A tryptophan on the surface of a helix is the most distinctive residue of this site on N-(5'-phosphoribosyl)anthranilate isomerase from Bacteroidota. Leucines lie beside it, and a neighboring helix presents phenylalanines among charged side chains.

The target sequence is: MKIKVCGMRDADNIRQLLALNPDYVGFIFYPPSLRYVGGDFPVEVSALVTGAKKVGVFVDADFADMREIIFHHKLDAVQLHGKETPGECWLHRSLGLTVIKAFAIDEQFDFSVLEPYVDAVDYFLFDTKTPQHGGSGVKFNWDILKNYNNAKPVFLSGGIGEDDVAAIRALTHLDIHAVDVNSRFEVSPGVKDVDKLKRFFDQIKQTSWDR

The starting design, a 67-residue minibinder, is: MSLFDMFEFSEEAKEIARRLLELYKVAYPSEEEKKEMDRLGEKLRETYTLEQISAILTPEELRELQK

In silico complex, binder last:
Amino acid sequence: MKIKVCGMRDADNIRQLLALNPDYVGFIFYPPSLRYVGGDFPVEVSALVTGAKKVGVFVDADFADMREIIFHHKLDAVQLHGKETPGECWLHRSLGLTVIKAFAIDEQFDFSVLEPYVDAVDYFLFDTKTPQHGGSGVKFNWDILKNYNNAKPVFLSGGIGEDDVAAIRALTHLDIHAVDVNSRFEVSPGVKDVDKLKRFFDQIKQTSWDR
Amino acid sequence: MSLFDMFEFSEEAKEIARRLLELYKVAYPSEEEKKEMDRLGEKLRETYTLEQISAILTPEELRELQK
């Protein structure tokens, strides 16, 4: 099971995170977010990320702006967290990017809406439905995921904290590619508590004999 | 010279990029449109890296085509 750490922006905080060997590092390019990287996010900061994939998180972004950000920061993946269509996803994937399409999950979520996206993306991301896009720190009821058919491997997101490892591992029916963590591991928006992350990383990597 | 001027692209490659941008506007592509996008994307990737493909149209060209 892989680990994505989202909402990074501070150079020293990123250096500390990289010592934990994350699989994905997420940068939020959505100005309304409390974890927005800022309009002048330096290439030198994103370039610190080696050994992990760089994920740009976008919400209904202007295509030209998005392409400029992808090029400037040499992003490996896009996480489309808005109302982006299957066609939009397909285009990014056709151009060689890893495509993650995020869906906001609540008790009434209709999993059939995923069907047009299956061939258009590399992964789905399941996040808690809120009035704002992502990053709320609130979990949705994971029992609803029994209704998902595993057509694509997923990023499990939304309110994941350090005490959730056993519950995540109990989701044996779900093809979890990665867990996505953010606000529950923060000192403040955009600043991760690396000691708390280290404890979570150690639990995810824990062997069965250590239990 | 901007980073977008670092690479030289054939006119064919620019036409492929413009066609892909038109297909971008199709929210629910047909099976034929899906095959077209895959074929065109593969053509670009045969010759160009992901970094080069990210720069194939300038930001000005992209914004003009989105209007």

None of these binders has been made or assayed, so every structure and outcome here is computed.

At the start, the binder's helix 1 lies against target F63, E88 and L91, and the following loop runs along target T85 to G87. Helix 2 meets the target's tryptophan, W90, while helix 3 and the N-terminal loop surround target F71. Each step makes substitutions in the incumbent, the best design so far.

## Step 1: positions 27 and 28

Does A27->Q + Y28->N compromise binding relative to the starting design? Yes, it is predicted to do so severely. Binder A27 touches target T85 and forms a backbone-to-backbone hydrogen bond with G87, while binder Y28 rests against target P86 and P116. The variant cannot be placed reliably on the target. Taking an aromatic ring away from prolines is plausibly costly, but either substitution could be responsible.

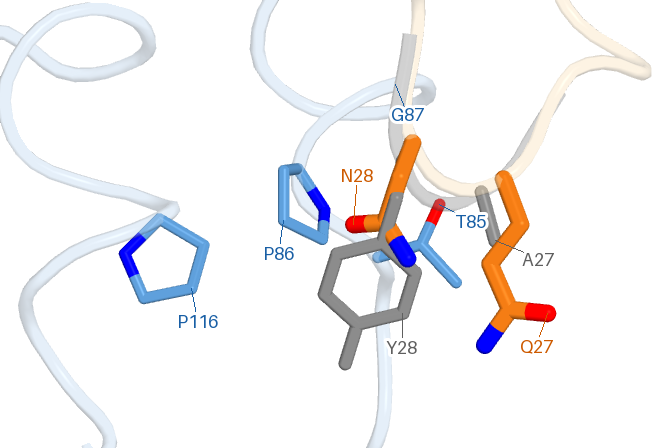
A27->Q + Y28->N is shown near target T85, P86, G87 and P116, with old side chains in gray, new ones in orange and target residues in blue. Only one of the repeated predictions is pictured each time, with dashes for its possible hydrogen bonds; the discussion ignores those that don't recur across predictions.

## Step 2: position 27

If A27->N is made, does binding suffer? Yes, predicted binding suffers. Like alanine, the asparagine touches target T85 and keeps the backbone bond to G87, so the contacts do not explain the loss. The starting design remains the incumbent.

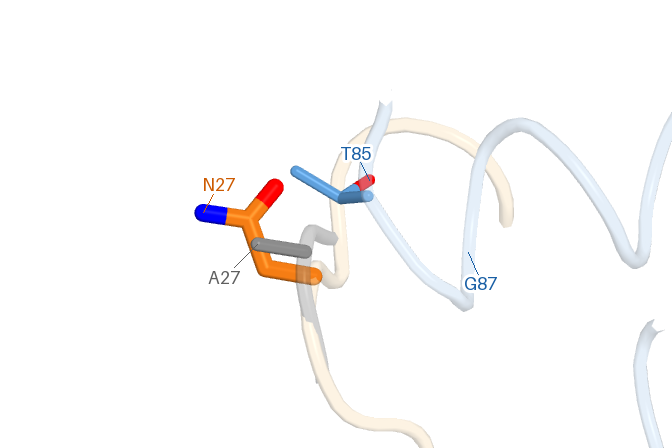
A27->N is shown beside target T85 and G87.

## Step 3: position 54

What does S54->L do to the strength of the complex? It strengthens the modelled complex and is carried forward. Serine, in helix 3, reaches only target F71. Leucine also meets target R67 and I70, and its backbone hydrogen-bonds to R67. Nearby, binder R45 and L50 gain contact with target L95, although binder F4 and F7 leave F71. The larger nonpolar side chain probably fills space that serine leaves open.

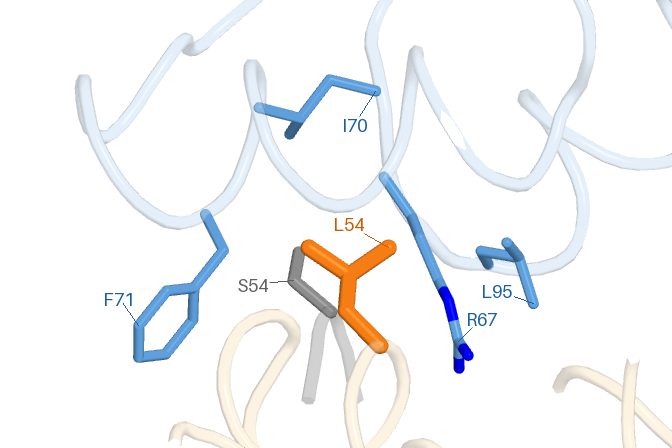
S54->L is shown among target R67, I70, F71 and L95.

## Step 4: positions 24 and 27

Does Y24->L + A27->T compromise binding relative to the incumbent? Yes, the pair lowers predicted binding and is dropped. In helix 1, leucine keeps the tyrosine's contacts with target F63, E88 and L91 but cannot hydrogen-bond to E88. Threonine reproduces the contacts of binder A27. The missing bond is the visible difference, yet step 2 shows that position 27 can cost something with its contacts intact.

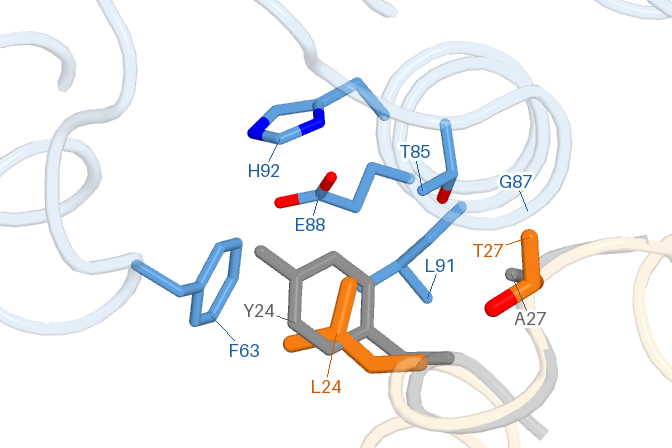
Y24->L + A27->T is shown with target F63, T85, G87, E88 and L91.

## Step 5: positions 4 and 37

If F4->Y + M37->F is made, does binding suffer? No, binding is predicted to improve, and both substitutions join the incumbent. Binder F4 touches only target R67, whereas tyrosine lies against R67 and E68 and hydrogen-bonds to both. In helix 2, phenylalanine keeps methionine's contact with target W90, adds L91 and bonds through its backbone to S94.

A hydroxyl suits charged neighbors and a ring suits tryptophan, so either may help. The gain comes even though binder Y24 loses its bond to target E88.

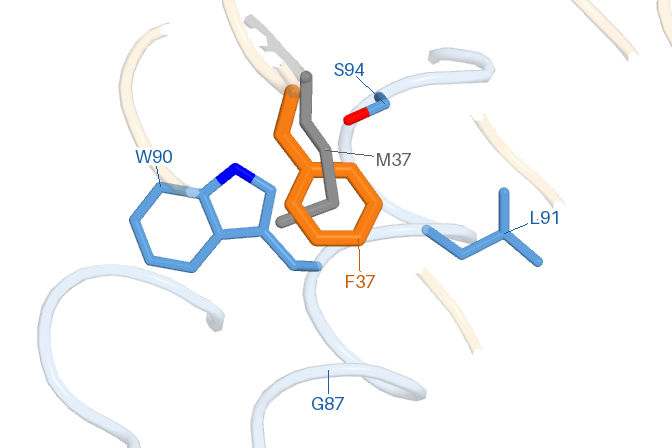
M37->F is shown with target G87, W90, L91 and S94.

## Step 6: positions 37 and 54

What does F37->Y + L54->V do to the strength of the complex? It weakens the modelled complex, so neither is kept. Tyrosine stays against target W90 and L91, trading the bond to S94 for one to the backbone of G87. Valine keeps leucine's partners, but binder Y4 loses its hold on target E68. The shorter valine may fill its space less well, or the added hydroxyl may fit poorly.

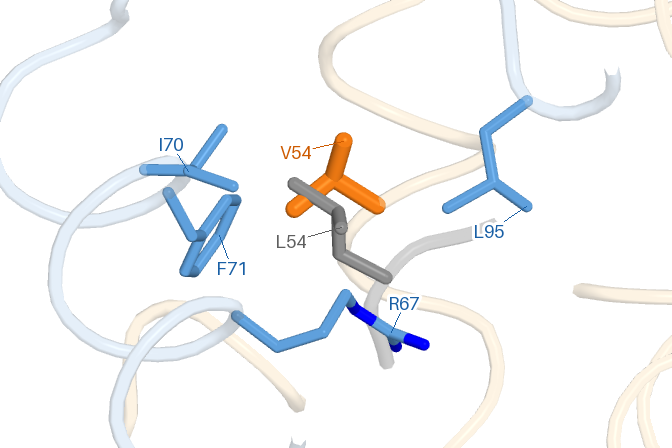
L54->V is shown among target R67, I70, F71 and L95.

## Step 7: position 54

Does L54->S compromise binding relative to the incumbent? Yes, predicted binding falls sharply, and leucine stays. Serine retains the backbone bond to target R67 but gives up the close fit against R67, I70 and F71. Together with step 3, this suggests that the value of the position lies in nonpolar bulk, which the backbone bond cannot replace.

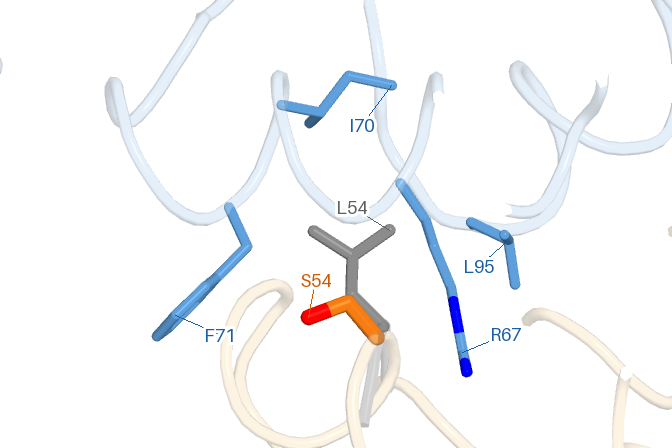
L54->S is shown with target R67, I70, F71 and L95.

## Step 8: position 20

If L20->K is made, does binding suffer? Yes, it is expected to suffer greatly, and the incumbent stands. Binder L20, in helix 1, only grazes target L91 and S94, yet the lysine variant has no dependable bound arrangement. A charge may be unwelcome beside this nonpolar surface, or leucine may support the binder's own fold.

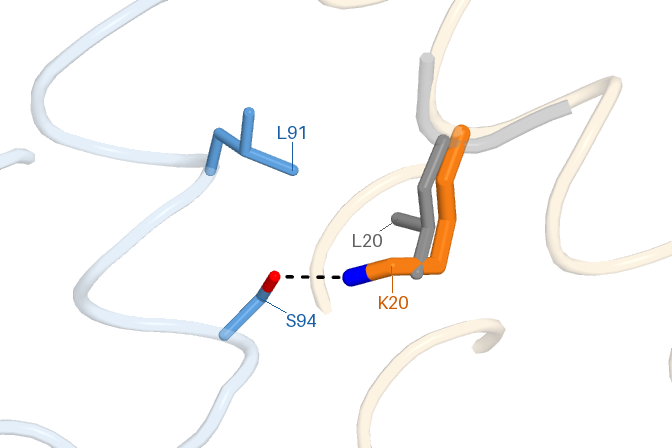
L20->K is shown near target L91 and S94.

## Step 9: position 29

What does P29->T do to the strength of the complex? It is predicted to weaken it, and proline is retained. Binder P29 sits against target P86 and G87, while threonine finds no lasting partner. Binder A27 also loses target T85 and its backbone bond to G87, and both it and binder Y28 now touch target W90. Proline's rigidity probably holds this loop in register.

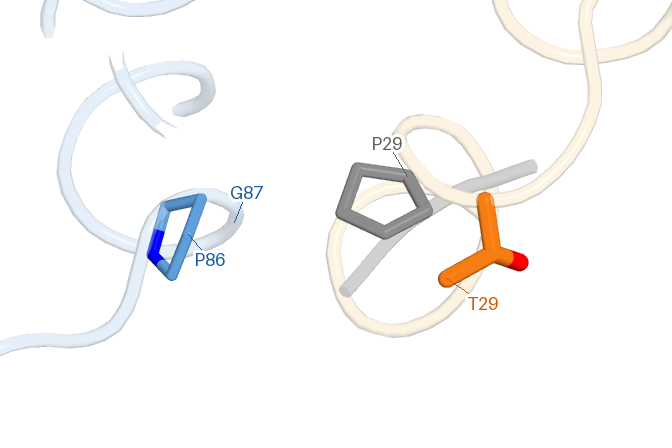
P29->T is shown beside target P86 and G87.

## Step 10: positions 41 and 53

Does G41->D + I53->M compromise binding relative to the incumbent? Yes, computed binding is far poorer, and the pair is discarded. Binder G41, in helix 2, just brushes target S94, and binder I53, in helix 3, leans on target L95. No trustworthy placement emerges for the variant. Aspartate may force bulk and charge into a tight gap, though methionine's share cannot be separated.

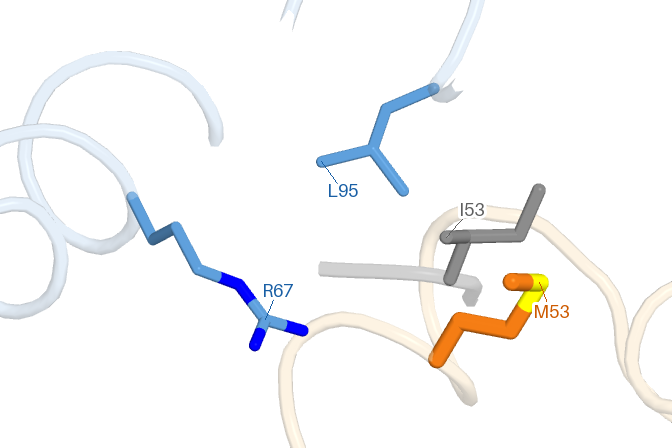
I53->M is shown with target R67 and L95.

## Step 11: position 55

If A55->T is made, does binding suffer? No, predicted binding actually improves, and T55 is carried forward. In the incumbent, this helix 3 alanine has no consistent contact with the target. Threonine reaches target F71, probably covering more of its ring. Binder D38 loses its hydrogen bond to target W90, apparently an affordable loss.

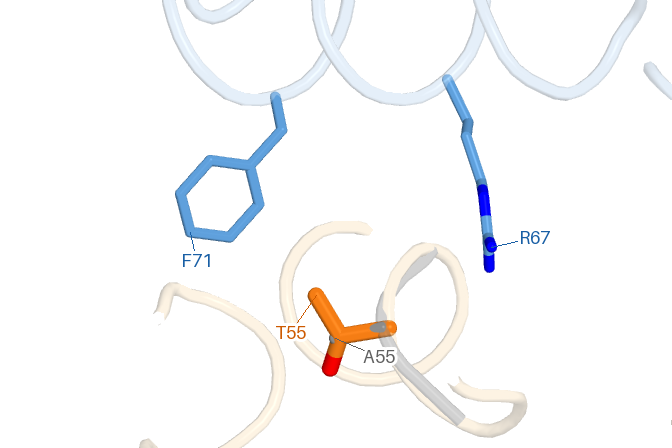
A55->T is shown beside target R67 and F71.

## Step 12: positions 45 and 57

What does R45->L + L57->F do to the strength of the complex? It greatly weakens the modelled complex and is not kept. Leucine, in helix 2, still touches target L95 but lacks arginine's hydrogen bond to the backbone of S94. Loop position 57 keeps its backbone bond to target R67. Farther away, binder L3 leaves target H72, binder M6 leaves target F71, and binder Y4 loses its bond to target R67. The missing arginine bond is a plausible cause, but the pair does not isolate it.

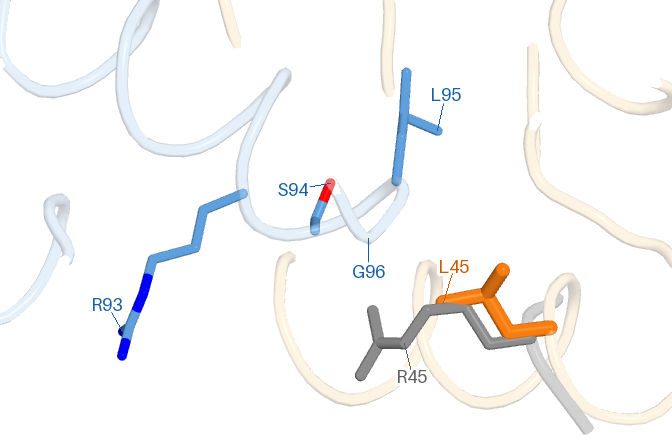
R45->L is shown with target R93, S94, L95 and G96.

## Step 13: position 3

Does L3->I compromise binding relative to the incumbent? No, the prediction roughly matches it, and L3 stays. In the N-terminal loop, leucine touches target F71 and H72, while isoleucine touches only F71. The H72 contact therefore seems to contribute little.

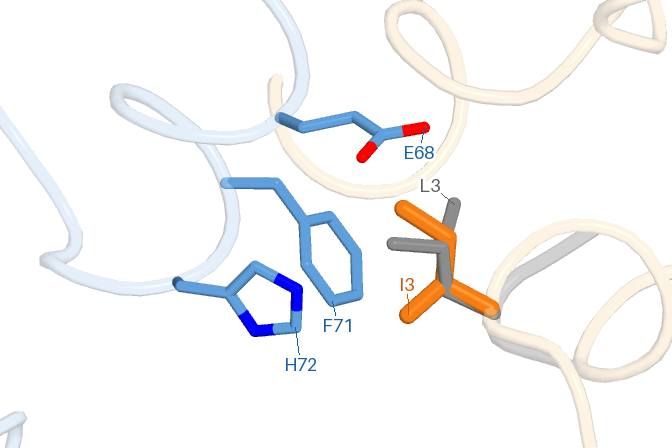
L3->I is shown near target E68, F71 and H72.

## Step 14: positions 29 and 38

If P29->R + D38->M is made, does binding suffer? Yes, predicted binding suffers badly, and both are dropped. Proline nestles against target P86, G87 and W90, whereas arginine only skims the latter two. In helix 2, methionine exchanges aspartate's contact with target W90 for R93 and S94, and binder Y4 also loses target R67. Both substitutions reduce the cover around W90, which may explain the size of the loss.

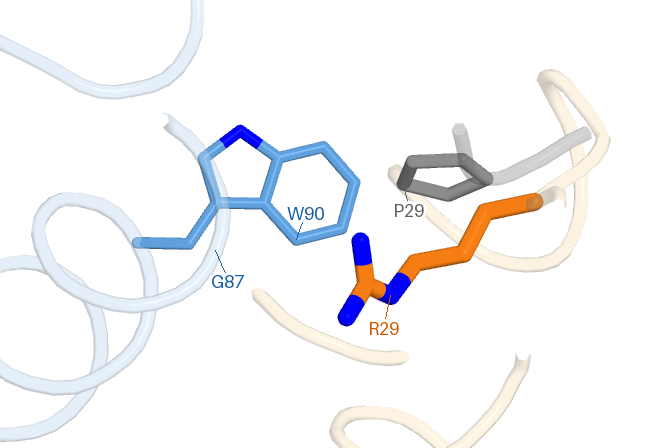
P29->R is shown near target G87 and W90, with the old binder overlaid on the new pose.

## Step 15: positions 34 and 50

What does K34->M + L50->M do to the strength of the complex? Nothing notable is predicted, so the incumbent is unchanged. In helix 2, methionine lies against target W90 as lysine does, suggesting that a long flexible chain is enough. In helix 3, binder M50 keeps target L97 but loses L95, while binder L20 gains target S94. Opposing effects could also be cancelling.

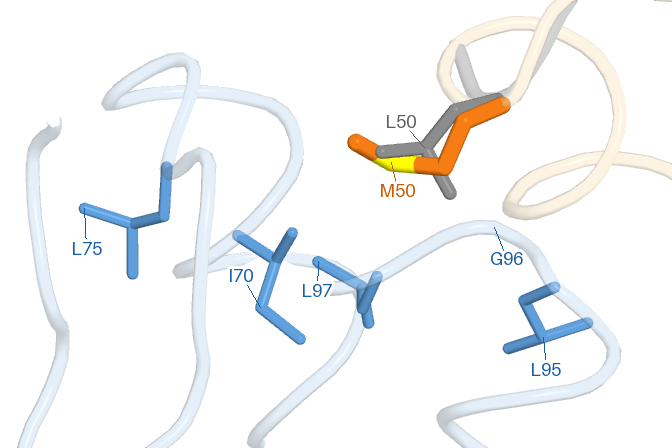
L50->M is shown among target I70, L75, L95, G96 and L97.

## Step 16: position 28

Does Y28->R compromise binding relative to the incumbent? Yes, it reduces computed binding, and tyrosine remains. Arginine reaches target P116 but not P86, and binder P29 loses P86 as well. A restored bond from binder D38 to target W90 does not compensate. A flat ring probably spans the target's prolines better than a flexible charged chain.

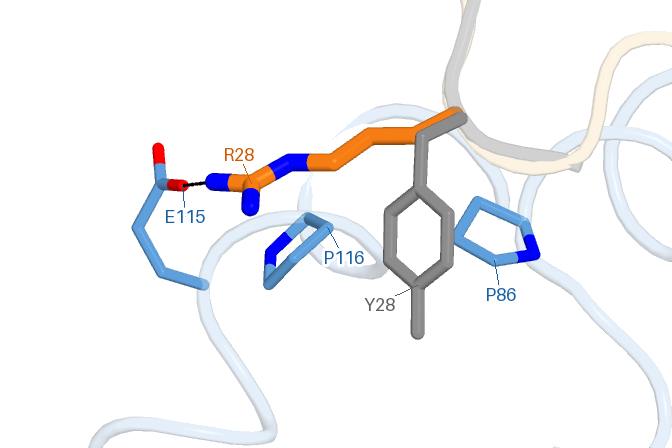
Y28->R is shown with target P86, E115 and P116.

## Step 17: positions 21 and 24

If L21->I + Y24->H is made, does binding suffer? No, it is predicted to improve, and this helix 1 pair enters the incumbent. Isoleucine keeps leucine's contacts with target F63 and L91. Histidine stays against target E88 and L91 but no longer reaches F63. Elsewhere, binder K34 gains a salt bridge to target D119 and binder L20 meets target S94, while binder F37 leaves target L91. The benefit may come from a subtle reseating of the binder, and neither substitution can be credited alone.

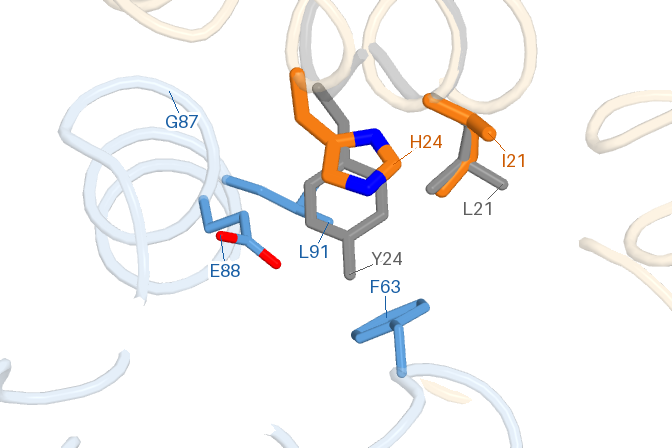
L21->I + Y24->H is shown with target F63, G87, E88 and L91.

## Step 18: position 45

What does R45->E do to the strength of the complex? It weakens the modelled complex severely, and arginine is kept. Arginine bonds to the backbone of target S94 and lies along L95, whereas glutamate makes only glancing contact with S94, L95 and G96. Binder L3 and M6 again lose target H72 and F71, respectively. Like leucine in step 12, glutamate has no side-chain donor for a backbone carbonyl, which may account for both results.

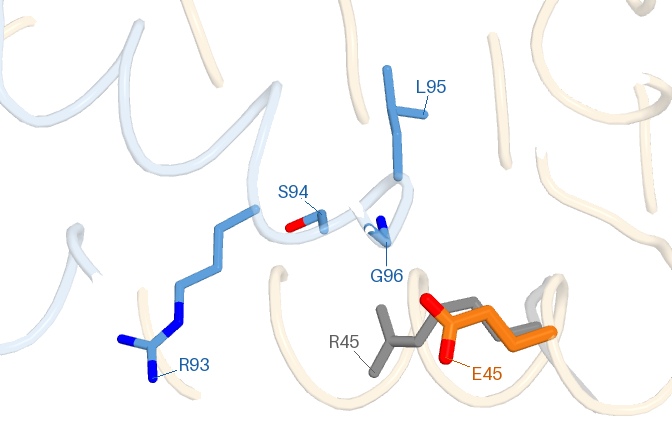
R45->E is shown beside target R93, S94, L95 and G96.

## What this target wants

The best design is the incumbent from step 17, carrying F4->Y + L21->I + Y24->H + M37->F + S54->L + A55->T. It is predicted to bind far better than the start, with a confidently modelled interface.

Its sequence is: MSLYDMFEFSEEAKEIARRLIELHKVAYPSEEEKKEFDRLGEKLRETYTLEQILTILTPEELRELQK

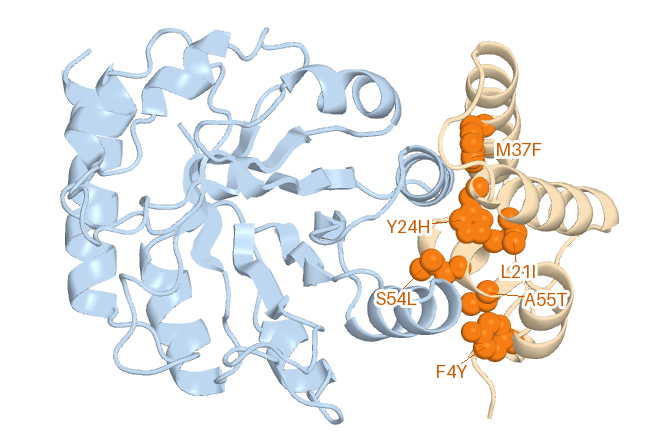
The whole final complex is shown with the target in pale blue, the binder in pale orange and side chains that differ from the start as orange spheres.

Around target R67, I70 and F71, the predictions favor fuller coverage. Leucine at binder position 54 has the clearest support, and threonine at 55 also helps on its own. Tyrosine at binder position 4, bonding to target R67 and E68, is favored jointly with phenylalanine at 37, against target W90.

Along target T85 to G87, the predictions favor the binder's original loop: a small alanine at 27, an aromatic ring at 28 and a rigid proline at 29. At target S94 and L95 they favor binder R45, a long hydrogen-bond donor. Near target L91 they favor binder I21 and H24 as a pair. Binder position 3 tolerates isoleucine, and 34 and 50 together tolerate methionine.

The predictions argue against serine at binder position 54, lysine at 20, glutamate at 45 and the polar or charged replacements tried at 27 to 29. Aspartate at 41 with methionine at 53 is also disfavored. Overall, they favor a close nonpolar fit that leaves the binder's hydrogen bonds to the backbone of target G87 and S94 in place.